Editing a minibinder against a Flexivirga PqqD family protein

The starting design was a helical minibinder of 74 residues, modelled against the strands and loops of a PqqD family protein from Flexivirga. All structures and binding effects described here were computed, and none was measured.

Target sequence: MSCFRQSAQVAVARRDDRVFIAQLLGNVVVLQGNATIIWDCVNGSSEEDIVRRVAARAGVPDRDVADEVRVFLSSLCQDGLLIAD

Starting binder sequence: SEELRRRLREAVGDNEQAFRNLEEIIRELGPDGLEYIRATAEAERRSGAARKKDKEMFERLMRLIDEILRERRQ

Structure prediction before any mutation:
């Protein structure tokens, strides 16, 4: 079981309803829509807990967002923007 | 502006990845992008994986941005 947290090695900017996370020697990532909700729910807890938090904010059952959360966590960990412990 | 672009190029030299990413940030964030670039450079400089020449580049960027922001406040 892995827990996920935002990297301390990135700075975050917000413009309009978007979240910008850039690395000068890496990727520039722009999050919007549901991705920003998921980002805000990543807090050092397990994928299951993150799913529960996202689902609560969206007003839907956990199963409705579980796949999106899994893909998000995997993708941003691969980019180094999230850390899996 | 052309002058800002030239100063940024000087700070990063021939590091094309860094230069492209700087341009992207400024395109997306406009003038607020300078403060964000400074914050990002500071965070990446602290990274344990950063090479010495990359840390020196981040330091030059931070100094340049501090100069620009000071100029704009006057």
């Amino acid at each position: 079981m892995s827990c996920f947290r935002q990297s301390a090695q990135v700075a975050v900017a917000r413009r309009d309803d978007r979240v910008f996370i850039a690395q000068l020697l890496g990727n520039v990532v722009v999050l919007q829509g549901n991705a920003t909700i998921i980002w805000d729910c990543v807090n050092g807890s397990s994928e299951e807990d993150i799913v529960r938090r996202v689902a609560a904010r969206a007003g839907v059952p956990d199963r409705d967002v579980a796949d999106e959360v899994r893909v998000f966590l995997s993708s941003l960990c691969q980019d180094g923007l999230l850390i899996a412990d | 502006s052309e002058e800002l672009r030239r100063r940024l190029r000087e700070a990063v030299g021939d590091n094309e990845q860094a230069f492209r990413n700087l341009e992207e940030i400024i395109r997306e964030l406009g003038p607020d992008g300078l403060e964000y670039i400074r914050a990002t450079a500071e965070a990446e400089r602290r990274s344990g994986a950063a090479r010495k020449k990359d840390k020196e580049m981040f330091e030059r960027l931070m100094r340049l941005i501090d100069e620009i922001l000071r100029e704009r406040r006057q």

The binder's helix 2 ran across target Phe20, Ala22 and Val28, with its Asn21 hydrogen bonding to the backbone of target Gln23, Leu24 and Gly26. From helix 3, binder Tyr36 bonded to the backbone of target Ala11 and Ala22, and binder Glu44 to that of target Leu24 and Leu25. These two loop leucines also met Phe58 in the binder's helix 4. Each trial edited the best design so far, called the reference, and was compared with it.

Trial 1, D32Y/F58Y, reduced predicted binding. Binder Asp32 had only grazed target Arg15, and its replacement found no lasting partner. Binder Tyr58 lay against target Leu24 and Leu25 as phenylalanine had, while binder Leu29 lost its backbone hydrogen bond to target Arg15. Either removing a negative charge near arginine or adding a hydroxyl beside leucines could have been costly.

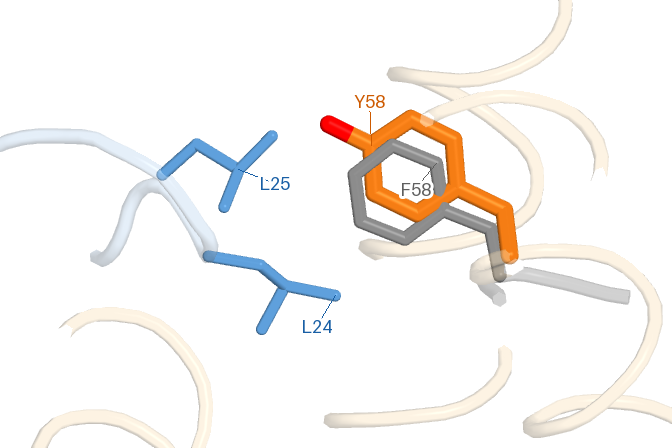
F58Y beside target Leu24 and Leu25, with the old side chain gray, the new one orange and target residues blue. The close-ups each come from a single predicted structure, whose polar contacts are dashed; the text goes by what most predictions agree on, which may be fewer bonds.

In trial 2, A18I/E44D underperformed badly in silico. Binder Ile18 reached target Leu24, which alanine had scarcely met, and binder Asp44 kept the backbone bonds to the leucine loop. However, binder Asn21 lost its bond to target Gln23, and nearby packing shifted. The shorter acid or the bulkier isoleucine may have altered the helices' seating, though the contacts did not account for so large a drop.

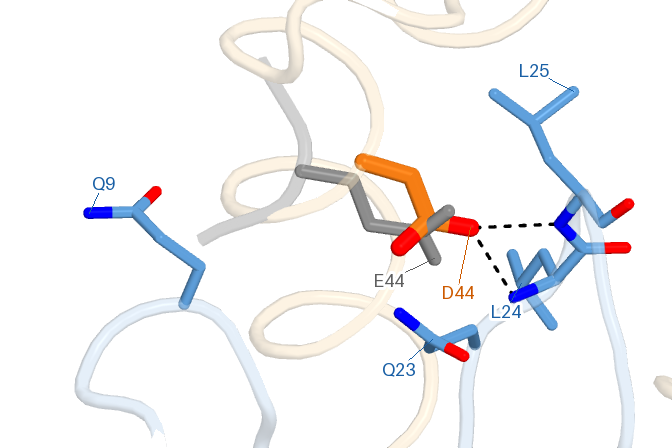
E44D with target Gln9, Gln23, Leu24 and Leu25.

Trial 3 introduced Y36L/T40L, and predicted binding was far weaker. Binder Tyr36 had covered target Ala11, Val12, Ala13 and Ala22, while binder Thr40, a turn along the helix, only skimmed the surface. The variant could not be placed reliably, so its contacts were unknown. Leucine cannot make tyrosine's side-chain hydrogen bonds, and at position 40 it may have needed more room than was available.

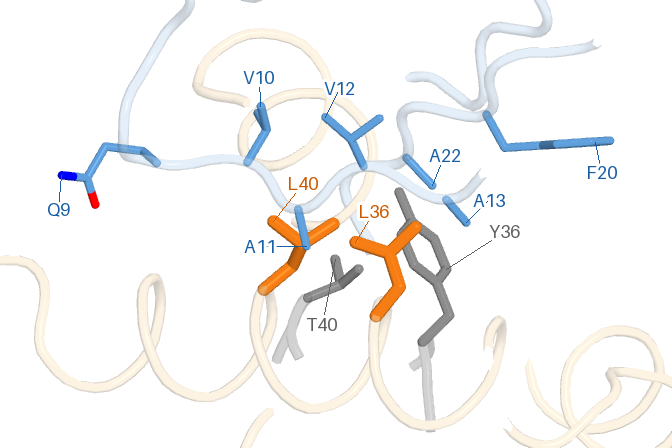
Y36L/T40L laid onto the reference pose, near target Ala11, Val12, Ala13 and Ala22.

The edits of trial 4, L22M/L29P, were predicted to destabilize the complex greatly. Binder Leu22 had rested on target Leu24, and binder Leu29 on target Arg15 and Phe20. No dependable arrangement emerged for the variant. Proline lacks the amide hydrogen used in helical bonding and may have distorted helix 2, although its effect was not separated from methionine's.

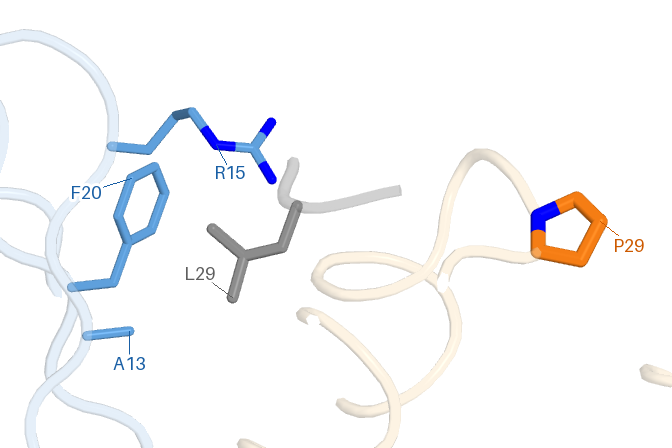
L29P laid onto the reference pose, with target Ala13, Arg15 and Phe20.

With A18M/F58Y, trial 5 was predicted to bind much more weakly. Both binder positions had faced target Leu24 and Leu25, and the new pose was uncertain. Methionine may have crowded that loop. F58Y had now appeared in two unfavorable pairs, but never alone.

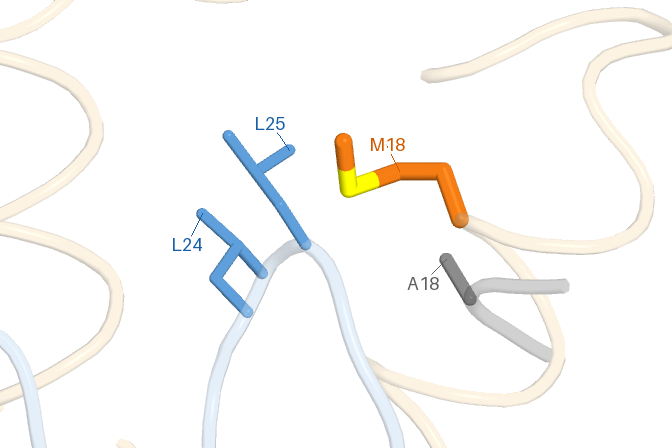
A18M beside target Leu24 and Leu25.

Trial 6 combined Y36A/E44L and sharply reduced predicted binding. The edits removed both helix 3 side chains that had hydrogen bonded to the target backbone, and alanine also gave up most of the ring's packing surface. Those losses were a plausible cause, but there was no trustworthy pose in which to check.

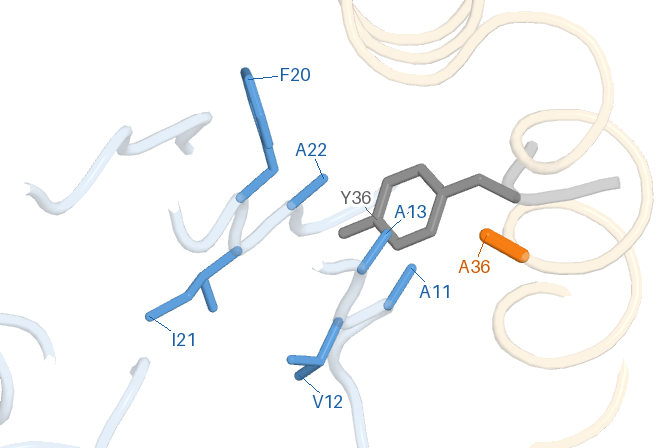
Y36A with target Ala11 to Ala13 and Phe20 to Ala22.

In trial 7, E24F/Y36L outperformed the reference in silico. Binder Glu24 had contacted target Val28, whereas the new phenylalanine covered both Val28 and Val30, a natural match between a ring and a nonpolar strand surface. Binder Leu36 gave up tyrosine's hydrogen bonds but kept its packing partners. Since Y36L was also in trial 3, either T40L caused that drop or E24F compensated for a cost here. Both edits were carried into the new reference.

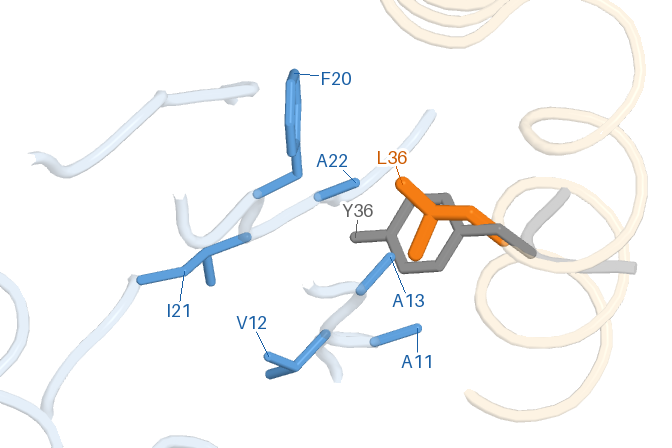
Y36L with target Ala11 to Ala13 and Phe20 to Ala22.

Predicted binding was far weaker with T40F/E44R in trial 8. In the reference, binder Thr40 sat against target Ala22, Gln23 and Leu24, and binder Glu44 bonded to the loop backbone. The variant's placement was unresolved. Arginine cannot accept hydrogen bonds from backbone amides as a carboxylate can, and phenylalanine may have been too bulky for its site.

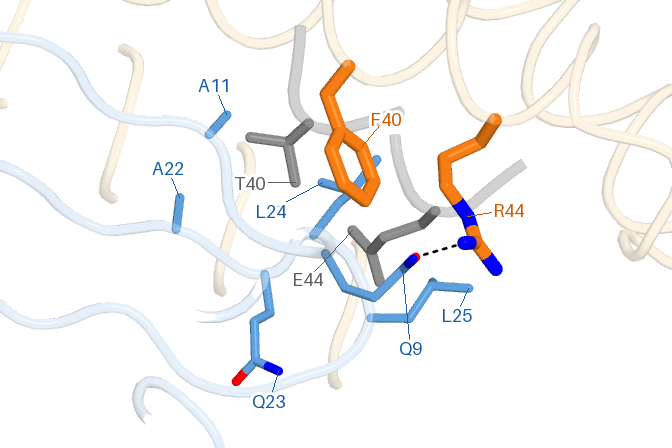
T40F/E44R near target Ala22, Gln23, Leu24 and Leu25.

Trial 9, N15G/A39L, underperformed by a wide margin in silico. Binder Asn15 and Ala39 had merely brushed target Leu25 and Ala11, respectively, and no reliable new pose was found, so contacts explained little. Glycine might have loosened the binder's loop, or leucine might have obstructed the approach of helix 3.

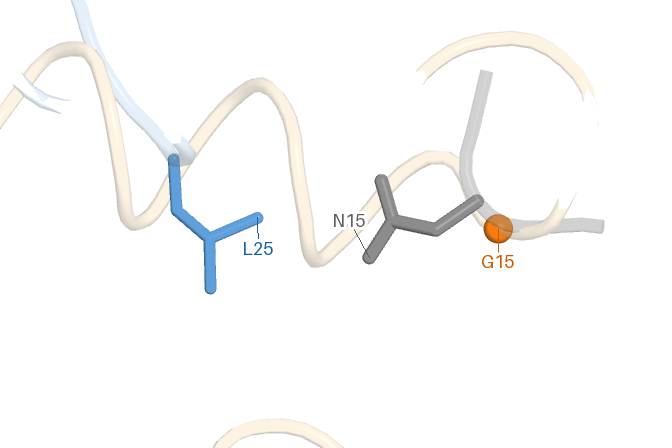
N15G laid onto the reference pose, beside target Leu25.

Trial 10 made the edits A18V/T40A, and predicted binding improved. Binder Val18 engaged target Leu24 and Leu25, which alanine had hardly reached. Binder Ala40 retained contact with target Ala22 and Leu24 while letting go of Gln23, to which binder Asn21 also lost its bond. Adding a little bulk on one helix and trimming the other may have seated the leucine loop better. The pair was carried forward as the reference, with neither edit tested separately.

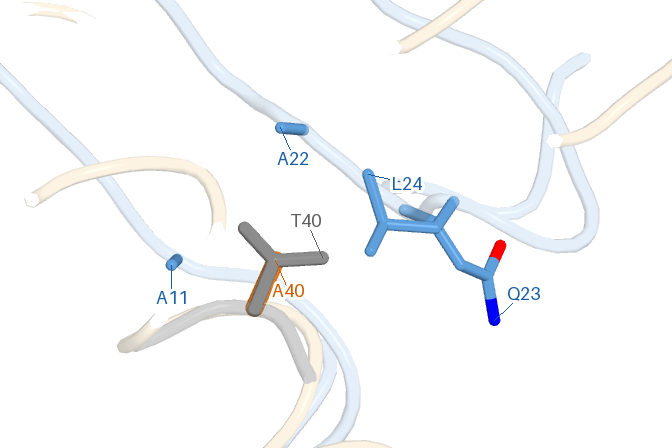
T40A with target Ala11, Ala22, Gln23 and Leu24.

In trial 11, A40F/R45A was predicted to destabilize the complex severely. Binder Phe40 spread onto target Ala11, Val12, Ala13 and Phe20, but binder Leu36 lost the first two of these, and binder Leu29 lost its bond to target Arg15. The ring apparently competed for space already in use. Binder position 45 had no stable target contact in either form, although an indirect effect remained possible.

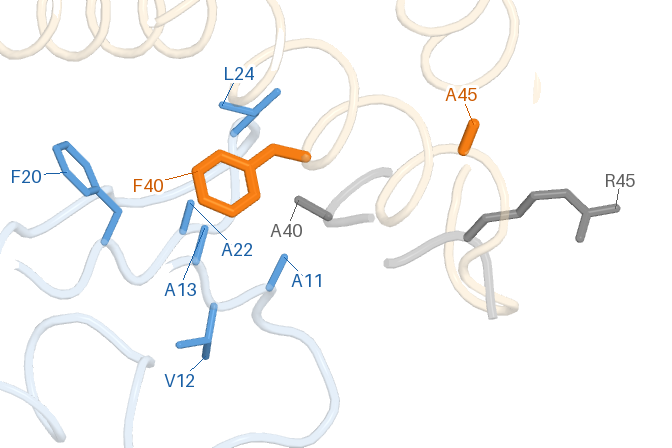
A40F/R45A with target Ala11 to Ala13, Phe20, Ala22 and Leu24.

L22I/L36W, in trial 12, left predicted binding much weaker. Binder Trp36 added contacts with target Phe20 and Ile21, yet binder Ile22 nearly lost target Leu24, and binder Ile25 and Ala40 parted from target Val28 and Ala22, respectively. The large indole or isoleucine's different branching may have spoiled the surrounding fit. A side chain can touch more of the target without helping the whole interface.

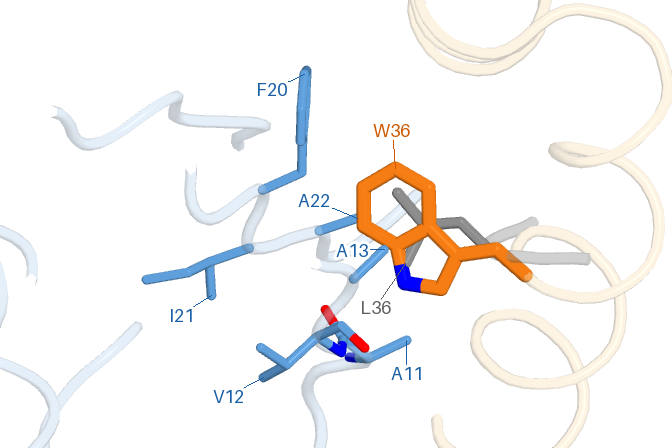
L36W with target Ala11 to Ala13 and Phe20 to Ala22.

Trial 13 tested F24R/E28Q, which greatly reduced predicted binding. Binder Phe24 had covered target Val28 and Val30, and binder Glu28 had formed a salt bridge with target Arg18. The variant gave no credible pose. Placing a charge over the valines and neutralizing the salt bridge were both plausible penalties.

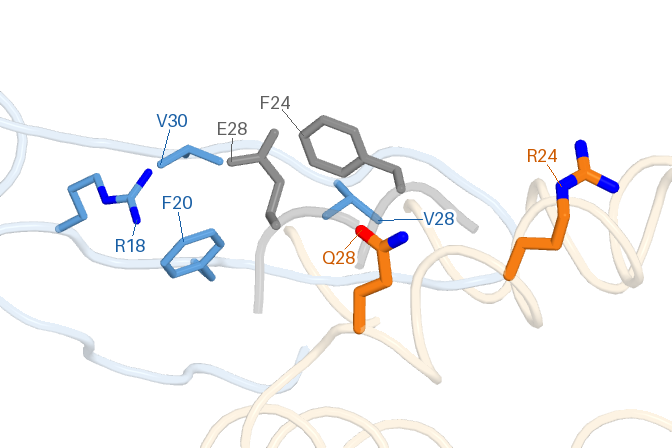
F24R/E28Q laid onto the reference pose, with target Arg18, Phe20, Val28 and Val30.

The L22Q/A40G design of trial 14 was predicted to bind far more weakly. Both original side chains had offered nonpolar surface to target Leu24, and where their replacements sat could not be established. Glutamine is polar, while glycine has no side chain and tends to weaken helices, so either could have undermined this patch.

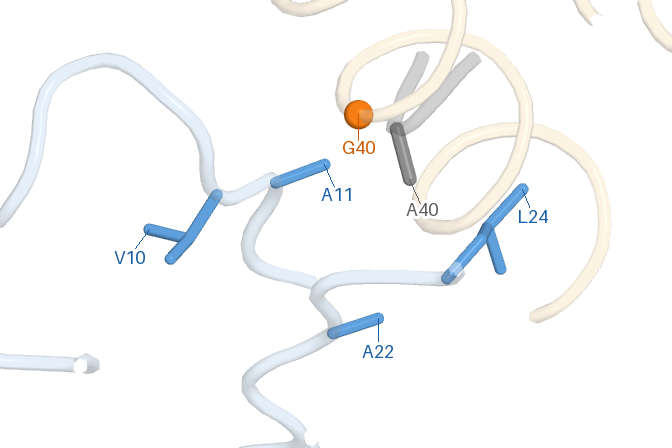
A40G laid onto the reference pose, with target Val10, Ala11, Ala22 and Leu24.

Trial 15, N21G/E28Q, underperformed in silico. Glycine removed binder Asn21's bonds to the backbone of target Leu24 and Gly26, and binder Val18 lost contact with the leucine loop. Binder Gln28 still lay on target Phe20, but met target Arg18 through a hydrogen bond instead of a salt bridge. A new bond from binder Gln17 to the target Leu25 backbone seemingly did not make up the difference.

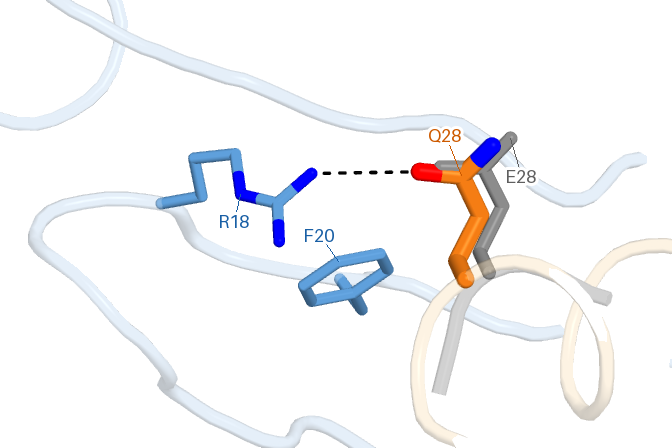
E28Q beside target Arg18 and Phe20.

With L29W/L36Y in trial 16, predicted binding was weaker. Binder Trp29 kept leucine's contacts and added target Ala13, while the restored binder Tyr36 bonded to the backbone of target Ala11, Phe20 and Ala22. Binder Ala40 and Ala43, however, lost target Ala22 and Gln9, respectively. The contacts gave no clear explanation, though the larger rings may have shifted helix 3.

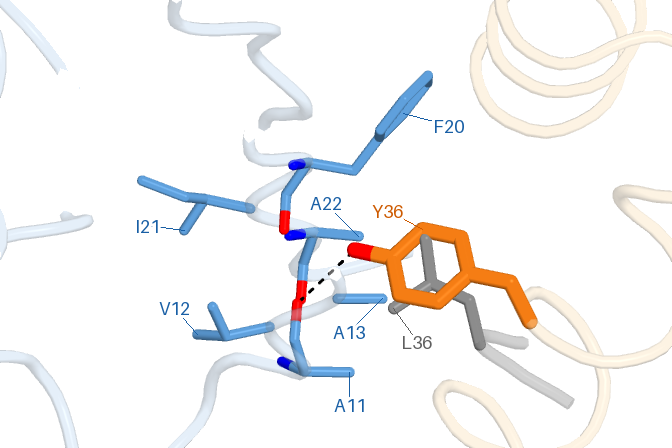
L36Y with target Ala11 to Ala13 and Phe20 to Ala22.

In trial 17, I25V/L29G was predicted to destabilize the complex strongly. Binder Val25 still met target Val28, but binder Gly29 all but lost target Arg15 and Phe20, along with the backbone hydrogen bond. Uncovering that patch was the likelier cause, although the two edits were not separated.

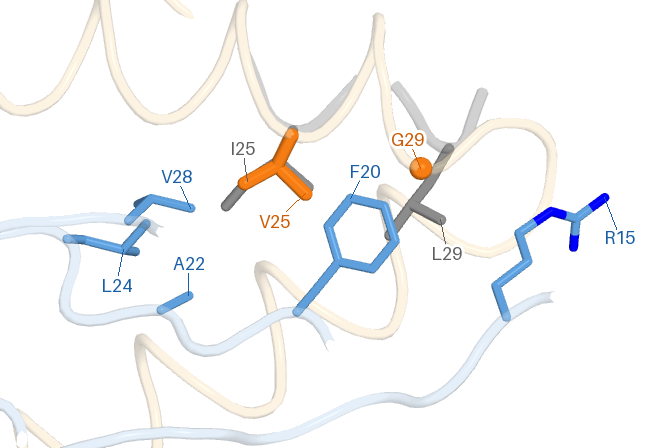
I25V/L29G with target Arg15, Phe20, Ala22, Leu24 and Val28.

Trial 18 brought I25L/A40R, and predicted binding was greatly reduced. Binder residue 25 switched from target Val28 to Ala22, and binder Arg40 reached out to bond with the backbone of target Gln9 and Val10. Meanwhile, binder Val18 and Leu22 lost target Leu24, and binder Leu36 lost target Ala22. The new polar contacts seemed a poor exchange for central nonpolar packing.

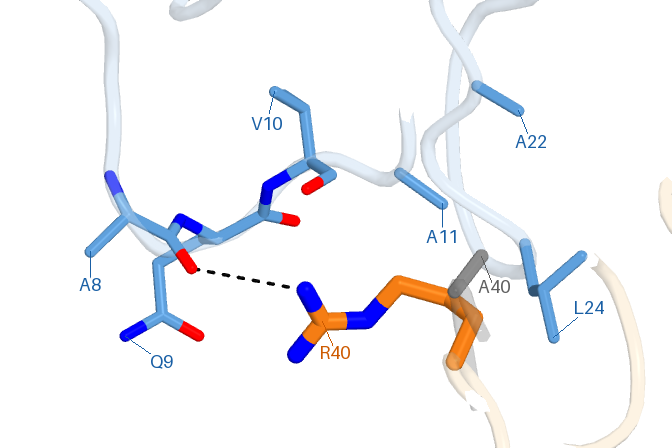
A40R with target Ala8 to Ala11, Ala22 and Leu24.

The best design overall came from trial 10 and carried A18V/E24F/Y36L/T40A. It far outperformed the starting design in silico, and its interface was modelled with confidence.

Final binder sequence: SEELRRRLREAVGDNEQVFRNLEFIIRELGPDGLELIRAAAEAERRSGAARKKDKEMFERLMRLIDEILRERRQ

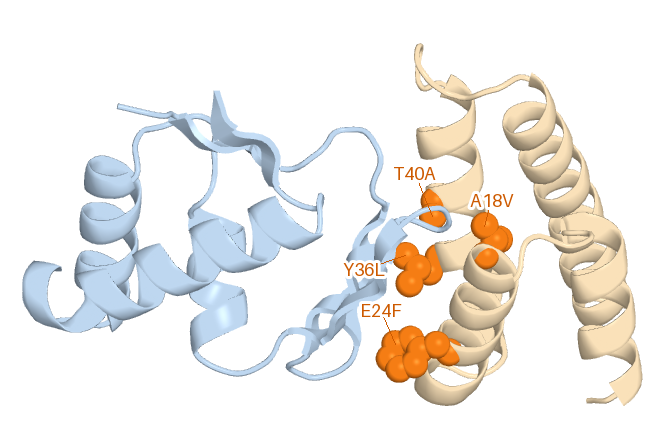
The final complex, with the target pale blue, the binder pale orange and the side chains of A18V/E24F/Y36L/T40A as orange spheres.

The predictions favored a binder that surrounded target Leu24 and Leu25 with closely fitted nonpolar side chains, here binder Val18, Leu22, Ala40 and Phe58. Along the strands, they favored binder Phe24 over target Val28 and Val30, binder Ile25 beside it, binder Leu29 on target Arg15 and Phe20, and binder Leu36 over target Ala11 to Ala13 and Ala22. Polar groups worth keeping had specific partners: binder Asn21 and Glu44 bonded to the backbone around the leucine loop, while binder Glu28 and Asp32 formed salt bridges with target Arg18 and Arg15, respectively.

Because edits came in pairs, the advice for any single position remained an inference. The most consistent preference was for a small side chain at binder position 40, where leucine, phenylalanine and arginine appeared only in designs with much weaker predicted binding. The predictions also argued against glycine or proline in the contacting helices, tryptophan at binder positions 29 and 36, polar replacements for nonpolar contacts, and replacing the binder's Asn21, Glu28 or Glu44.